# Designing a minibinder against a Pseudomonas phage tail assembly chaperone-like domain-containing protein

Target sequence: MFAKWIEEDGRFAFELTDNGGIEISDDEHAALFEPHQMVKIIGRGVDGRPELQDPPQPTADELAAIERTWRDNQLSLTDGVVTRHRDELEDGSETTLTATQYAELQTYRRVLRGWPESGEFPLKEHRPVAPSWLAIQSQ

Starting binder sequence: SVIKEAKEILKIPDLSDEEIIILTKFQIELYKMIKSGGLSGDERAEVIYLIHEIRKKIYIYKWRNQ

Modelled complex:
Amino acid sequence: MFAKWIEEDGRFAFELTDNGGIEISDDEHAALFEPHQMVKIIGRGVDGRPELQDPPQPTADELAAIERTWRDNQLSLTDGVVTRHRDELEDGSETTLTATQYAELQTYRRVLRGWPESGEFPLKEHRPVAPSWLAIQSQ
Amino acid sequence: SVIKEAKEILKIPDLSDEEIIILTKFQIELYKMIKSGGLSGDERAEVIYLIHEIRKKIYIYKWRNQ
């Protein structure tokens, strides 16, 4: 088994035939992939060999991507609620939301749109908080 | 297949507790596929890549929820 470091990918490629990498035993290869090590990464050791390492902390960009996707999903999930309320008003029907609830929803959506520009971004603990009544509709 | 399902879950940036539990189980199944020795070279490379991605996602999840 041959382990070659791929600079572009920041990880090892493993091949049965010589790929220009370091030869490792089948037992060494199996040990790198054992499930009880599932929170370790396979990194490059000081000797150039693959070894299990503690992962680096997540980058600011990785955390920001998660928070932007969460924010976009919250806006997407609430788009239908907004449209339904407006359709009910136009039809003269009894609305599902009260006027107060609709105003709270619009405030939540405005705060969501500004989340990436908040001084607390991308801290998950400081995500905009949905109105309590919205939890049923956001599931 | 485990491979197809793992790829779909890995596309989700903000994984839930349930999705992490599923990925943990998938890593075990992917490891068994490597040990069984029935994979082509391309299949083996894909499975190794998926295990790497699963480990990274589980780590980010645990880091954010400490």

All structures here are computed rather than measured, and every verdict on binding is a prediction drawn from a modeled interface.

## Trial 1: D14Y/I51T

The starting design is the first baseline. Its loop residue D14 forms a salt bridge with target R127, while I51, in helix 3, rests against target F33. Introducing D14Y/I51T brings a predicted decline in binding. The variant cannot be placed reliably on the target. Losing either the charge pair or the hydrophobic contact could be responsible.

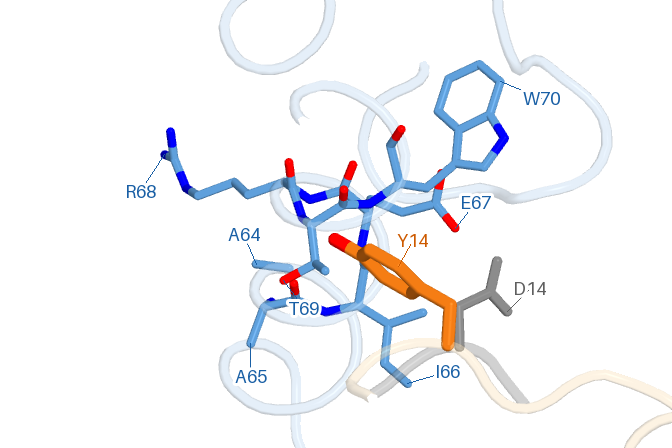
D14Y, with the variant laid onto the earlier pose near target I66, T69 and W70; the old side chain is gray, the new one orange and target residues blue. These views use one predicted model apiece and draw its polar contacts as dashes; the text follows the consensus of the predictions, so the two can differ.

## Trial 2: K62M/R64N

In binder helix 3, K62 touches target V39. R64 lies against target L63 and K124 and pairs with E67, though it sits near the like-charged R127. The forecast for K62M/R64N is much worse. No dependable pose emerges, so the cost of removing these positive side chains cannot be traced to either swap.

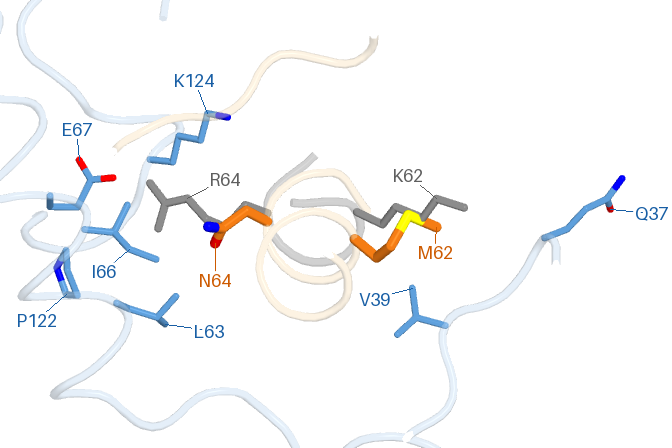
K62M/R64N, with target V39, L63, E67 and K124.

## Trial 3: Q27H

Q27, in binder helix 2, only grazes target M38. Swapping in Q27H leaves a far stronger predicted binder, which becomes the baseline. H27 settles against target P35, and a flat ring probably suits the proline better than a flexible amide does. Elsewhere, binder Y59 trades its contacts with target P56 for I41, and binder R55 loses its hydrogen bond to the target F33 backbone.

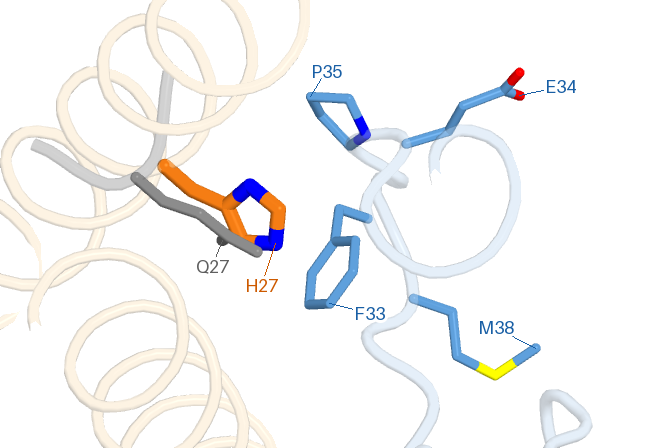
Q27H, with target F33, E34, P35 and M38.

## Trial 4: R64F

Binder R64 now hydrogen-bonds to the backbone of target P122, in addition to its salt bridge with E67 and its packing on L63 and K124. Carrying R64F, the modeled complex appears less stable than the baseline. The phenylalanine touches target L63, I66 and K124 but makes neither polar bond. A bulky, rigid ring may fit poorly among these charged neighbors.

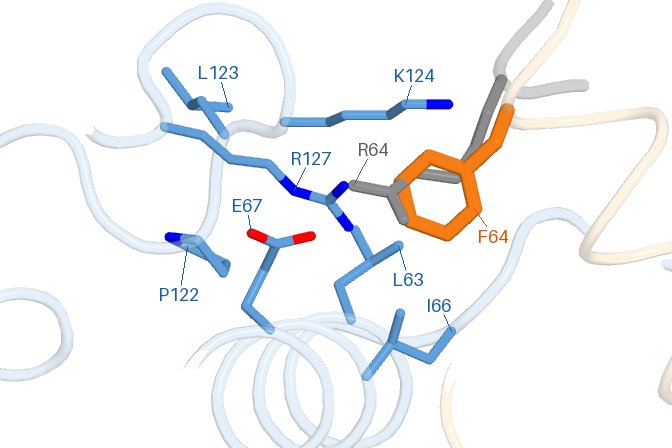
R64F, with target L63, I66, E67 and K124.

## Trial 5: I48A/H52Q

In binder helix 3, I48 lies against target F14 and F33, and H52 against target R11. Introducing I48A/H52Q improves predicted binding, and both swaps join the baseline.

A48 still reaches both phenylalanines, while Q52 hydrogen-bonds to the backbone of target F12 and touches I42. Binder R55 regains its bond to the target F33 backbone, and binder I34 meets target H29. The smaller residue may let the helix seat more snugly while the amide satisfies a strand backbone, but their contributions cannot be separated.

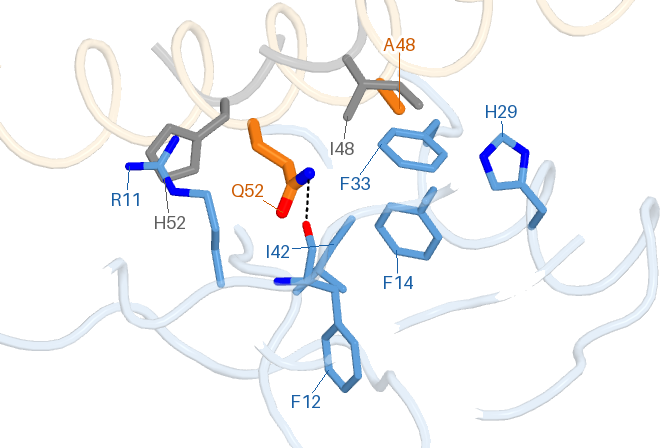
I48A/H52Q, with target R11, F12, F14, F33 and I42.

## Trial 6: R64E/N65Y

Binder R64 holds its salt bridge with target E67, and neighboring N65 brushes target K124. In a word, the prediction for R64E/N65Y is worse. E64 touches only target I66, and Y65 finds no lasting partner. A negative charge near target E67 may be unfavorable, although the tyrosine could also contribute.

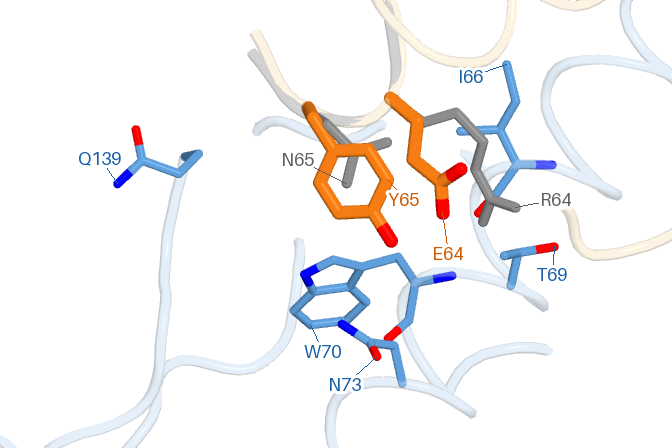
R64E/N65Y, with the old binder laid onto the new pose near target I66, T69 and W70.

## Trial 7: H27I/W63Y

Binder H27 contacts target P35 and M38, while W63, late in helix 3, covers target Q57, P58 and L63. Swapping in H27I/W63Y is expected to leave binding about equally good, so the baseline stays. I27 keeps P35, and Y63 keeps Q57 and P58. Preserving the proline contacts may be enough, which suggests that position 27 needs a packing surface more than histidine specifically.

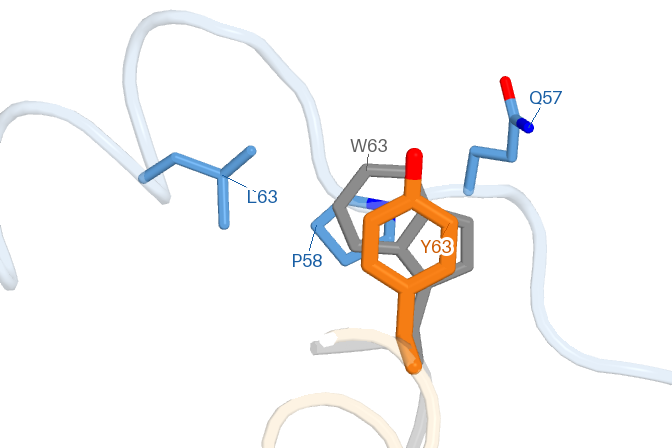
W63Y, with target Q57, P58 and L63.

## Trial 8: A45F/R55Q

In binder helix 3, A45 barely reaches target F14. R55 hydrogen-bonds to the backbone of target L32, F33 and E34 and lies against F33 and M38. With A45F/R55Q, the modeled complex appears about as stable as the baseline, which is retained.

Q55 gives up those bonds and touches target V39, while F45 spreads across target M1, F14, E15, L16 and H29. Binder H27 picks up a bond to the target F33 backbone. These gains may offset the loss of arginine.

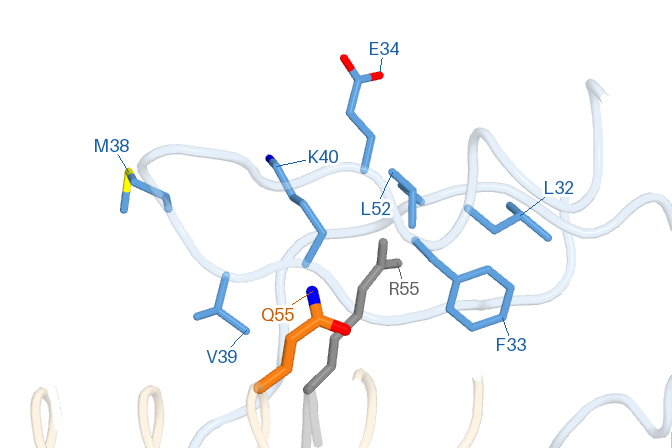
R55Q, with target L32, F33, E34 and V39.

## Trial 9: I28M/Y59L

I28, in binder helix 2, touches target P35, and Y59, in helix 3, touches target I41 and P55. Introducing I28M/Y59L lowers predicted binding. M28 stays on P35, L59 keeps P55 but exchanges I41 for V39, and binder A48 loses target F14. Leucine may cover this patch less well than a ring, though neither swap is isolated.

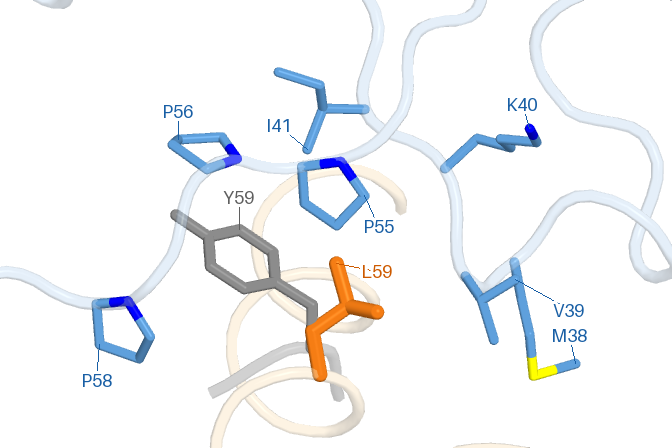
Y59L, with target V39, I41 and P55.

## Trial 10: P13W/Y59L

The swap at binder Y59, over target I41 and P55, now accompanies one at loop residue P13, which touches target T69. The forecast for P13W/Y59L is roughly neutral, and the baseline stands. L59 again contacts V39 and P55, while W13 lies along the target helix at E62, A65 and I66. Either this added packing compensates for the leucine, or the leucine costs little in itself.

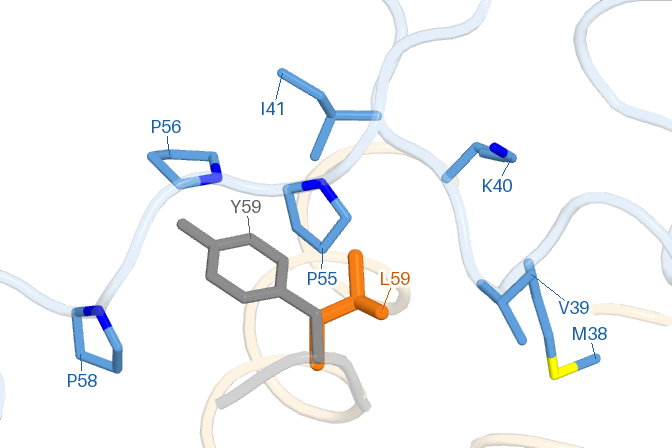
Y59L, with target V39, I41, P55 and P56.

## Trial 11: I28V

Binder I28 has target P35 as its partner. Swapping in I28V leaves a binder of similar predicted strength, and the baseline is unchanged. Valine maintains the contact, so isoleucine's extra carbon seems to add little.

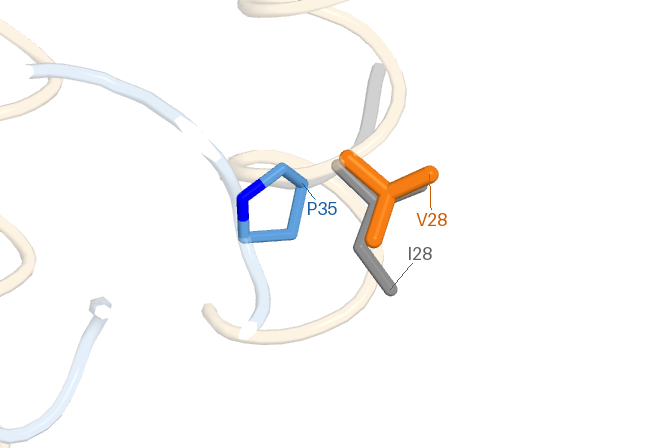
I28V, with target P35.

## Trial 12: H27L/Y59W

Binder H27 sits against target P35 and M38, and binder Y59 against target I41 and P55. Carrying H27L/Y59W, the complex is modeled as about as stable as the baseline, and neither swap is kept. L27 only skims P35, whereas W59 covers target V39, P55 and P56 and hydrogen-bonds to the P56 backbone. A gain at one site may balance a loss at the other.

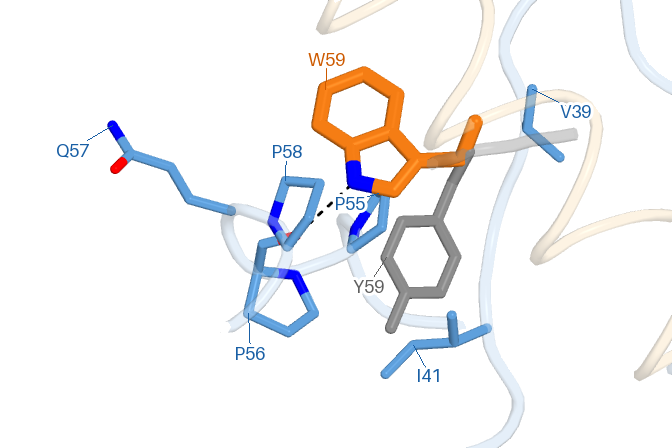
Y59W, with target V39, I41, P55 and P56.

## Trial 13: I28P

Binder I28, beside target P35, now gives way to proline. Introducing I28P produces no clear shift in predicted binding, so isoleucine stays. P28 still touches P35, though binder A48 loses target F14. Proline usually strains a helix, and the contacts do not explain why it is tolerated here.

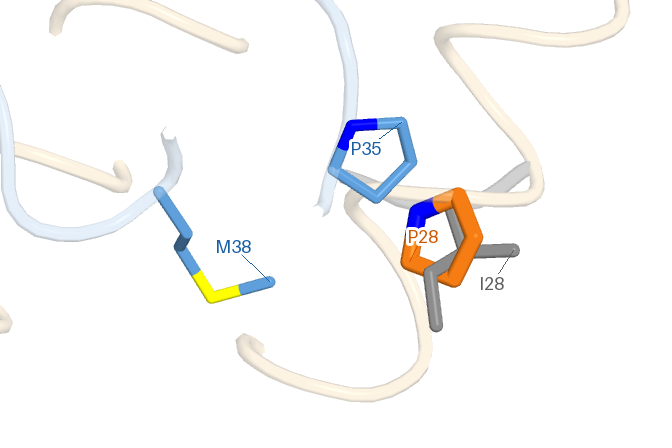
I28P, with target P35 and M38.

## Trial 14: P13V/R55W

Binder P13 touches target T69, and binder R55 bonds to the target backbone from L32 to E34. Put briefly, P13V/R55W is predicted to be worse. V13 adds target I66, while W55 lies against target F33, I42 and L52 without making hydrogen bonds. The bulky ring is the likelier cause, since position 13 has gained packing, but the pair leaves this unproven.

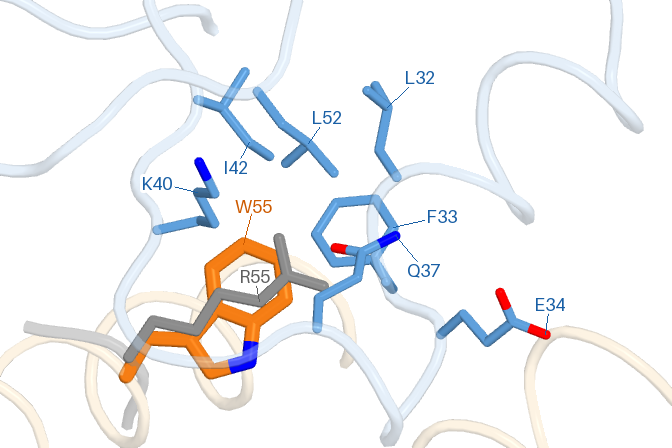
R55W, with target L32, F33, E34, I42 and L52.

## Trial 15: R64V

Binder R64 pairs with target E67 and touches L63 and K124, close to the positive R127. Swapping in R64V leaves predicted binding about level, and the baseline holds. V64 makes only glancing contact with target L63, I66 and K124, and binder D14 loses its bridge to R127.

Neither salt bridge is therefore indispensable in the model. Valine may offset the loss by removing charge repulsion without adding phenylalanine's bulk.

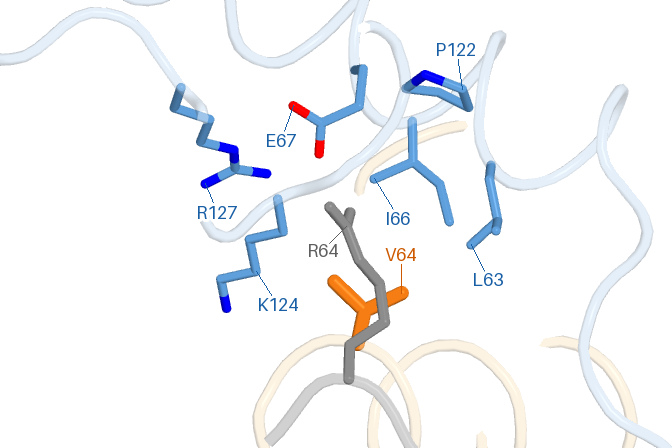
R64V, with target L63, I66, E67, K124 and R127.

## Trial 16: A48E/R55H

Binder A48 touches target F14 and F33, while binder R55 engages the target backbone at L32, F33 and E34. With A48E/R55H, the computed complex appears about as stable as the baseline, which again stays.

E48 keeps both phenylalanines and hydrogen-bonds to target H29. H55 touches target V39 and bonds to the K40 backbone, and binder H27 bonds to the target F33 backbone. These substitute bonds plausibly make up for the arginine's.

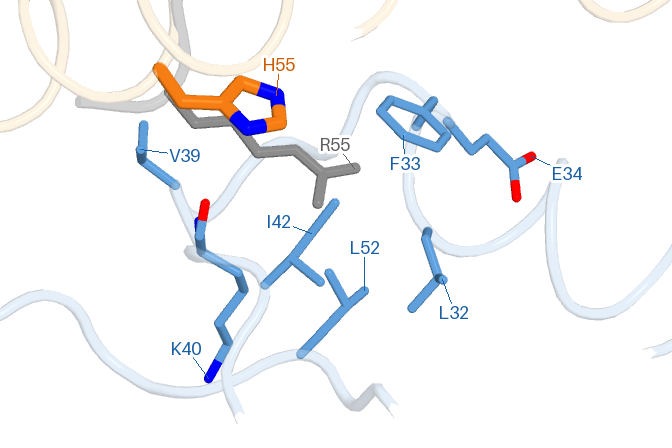
R55H, with target F33, V39 and K40.

## Trial 17: R55A

Binder R55, with its backbone bonds and its packing on target F33 and M38, is now changed alone. Introducing R55A causes a steep decline in predicted binding. No trustworthy pose is found. Alanine probably leaves a gap and unsatisfied backbone groups, with no partner swap to compensate as there may have been for glutamine and histidine.

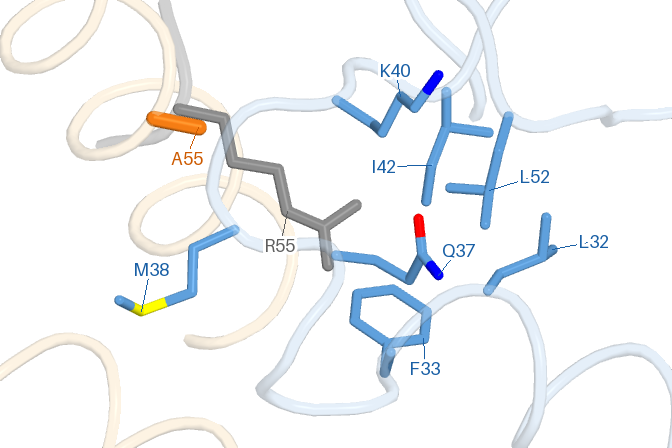
R55A, with target L32, F33 and M38.

## Trial 18: P13I/T24M

Binder P13 touches target T69, and T24, in helix 2, touches target M38. In a word, the prediction for P13I/T24M is better, and the pair enters the baseline. I13 extends across target A65, I66 and T69, while M24 stays on M38. Binder D14 also gains target T69, and binder Y59 gains P56. Broader hydrophobic packing is a likely reason, though neither swap can be credited alone.

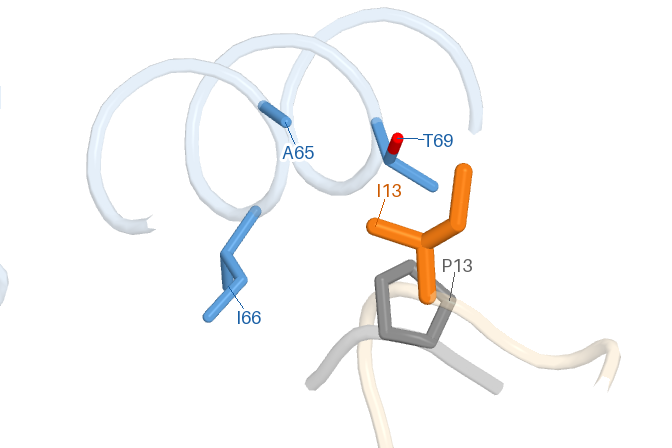
P13I, with target A65, I66 and T69.

## Trial 19: I60A

I60, in binder helix 3, rests against target P58 and E62. Swapping in I60A leaves a much weaker predicted binder, so the baseline remains. A60 holds no consistent contact, binder I13 loses target A65, and binder Y59 loses target I41. The isoleucine seems both to fill space and to steady neighboring contacts.

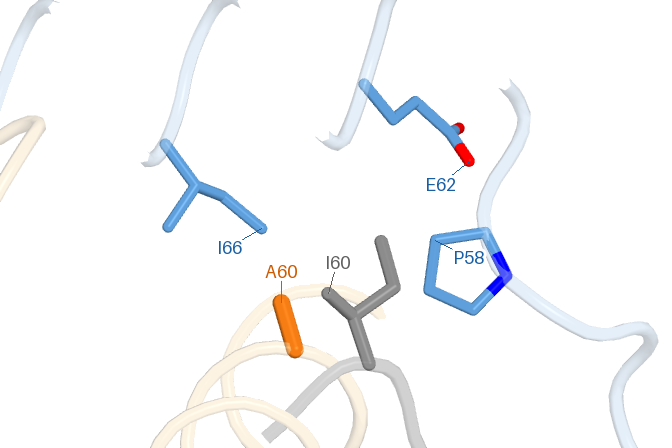
I60A, with target P58, E62 and I66.

## The resulting design

The best design is the baseline from trial 18, carrying P13I/T24M/Q27H/I48A/H52Q. It is predicted to bind far better than the start, and its interface is modeled with confidence.

Final binder sequence: SVIKEAKEILKIIDLSDEEIIILMKFHIELYKMIKSGGLSGDERAEVAYLIQEIRKKIYIYKWRNQ

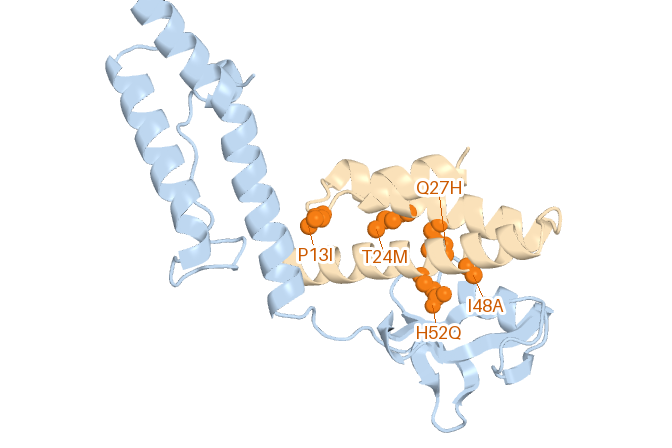
The whole final complex, with the target pale blue, the binder pale orange and side chains that differ from the start as orange spheres.

## What this target wants from a binder

The predictions favor hydrophobic packing supported by hydrogen bonds to the target backbone. Single swaps give the firmest guidance: arginine at binder position 55 against target L32 to E34, isoleucine at 60 against target P58 and E62, and histidine rather than glutamine at 27 against target P35. Alanine at 55 or 60 should be avoided. Glutamine and histidine at 55 hold level alongside other swaps, whereas tryptophan appears in a weaker predicted design.

As pairs, the predictions favor a small residue at binder position 48, facing target F14 and F33, with glutamine at 52 for the target F12 backbone. They also favor isoleucine at 13, along the target helix from A65 to T69, with methionine at 24 on target M38.

Binder positions 59 and 63 cover the target's P55 to P58 loop, where aromatic rings are the safer choice. Position 28 accepts isoleucine, valine or proline. Position 64 accepts arginine or valine, but phenylalanine is disfavored, and glutamate and asparagine each occur in unfavorable pairs. Binder D14, I51 and K62 are best retained, since each was replaced only in a pair that left no reliable pose.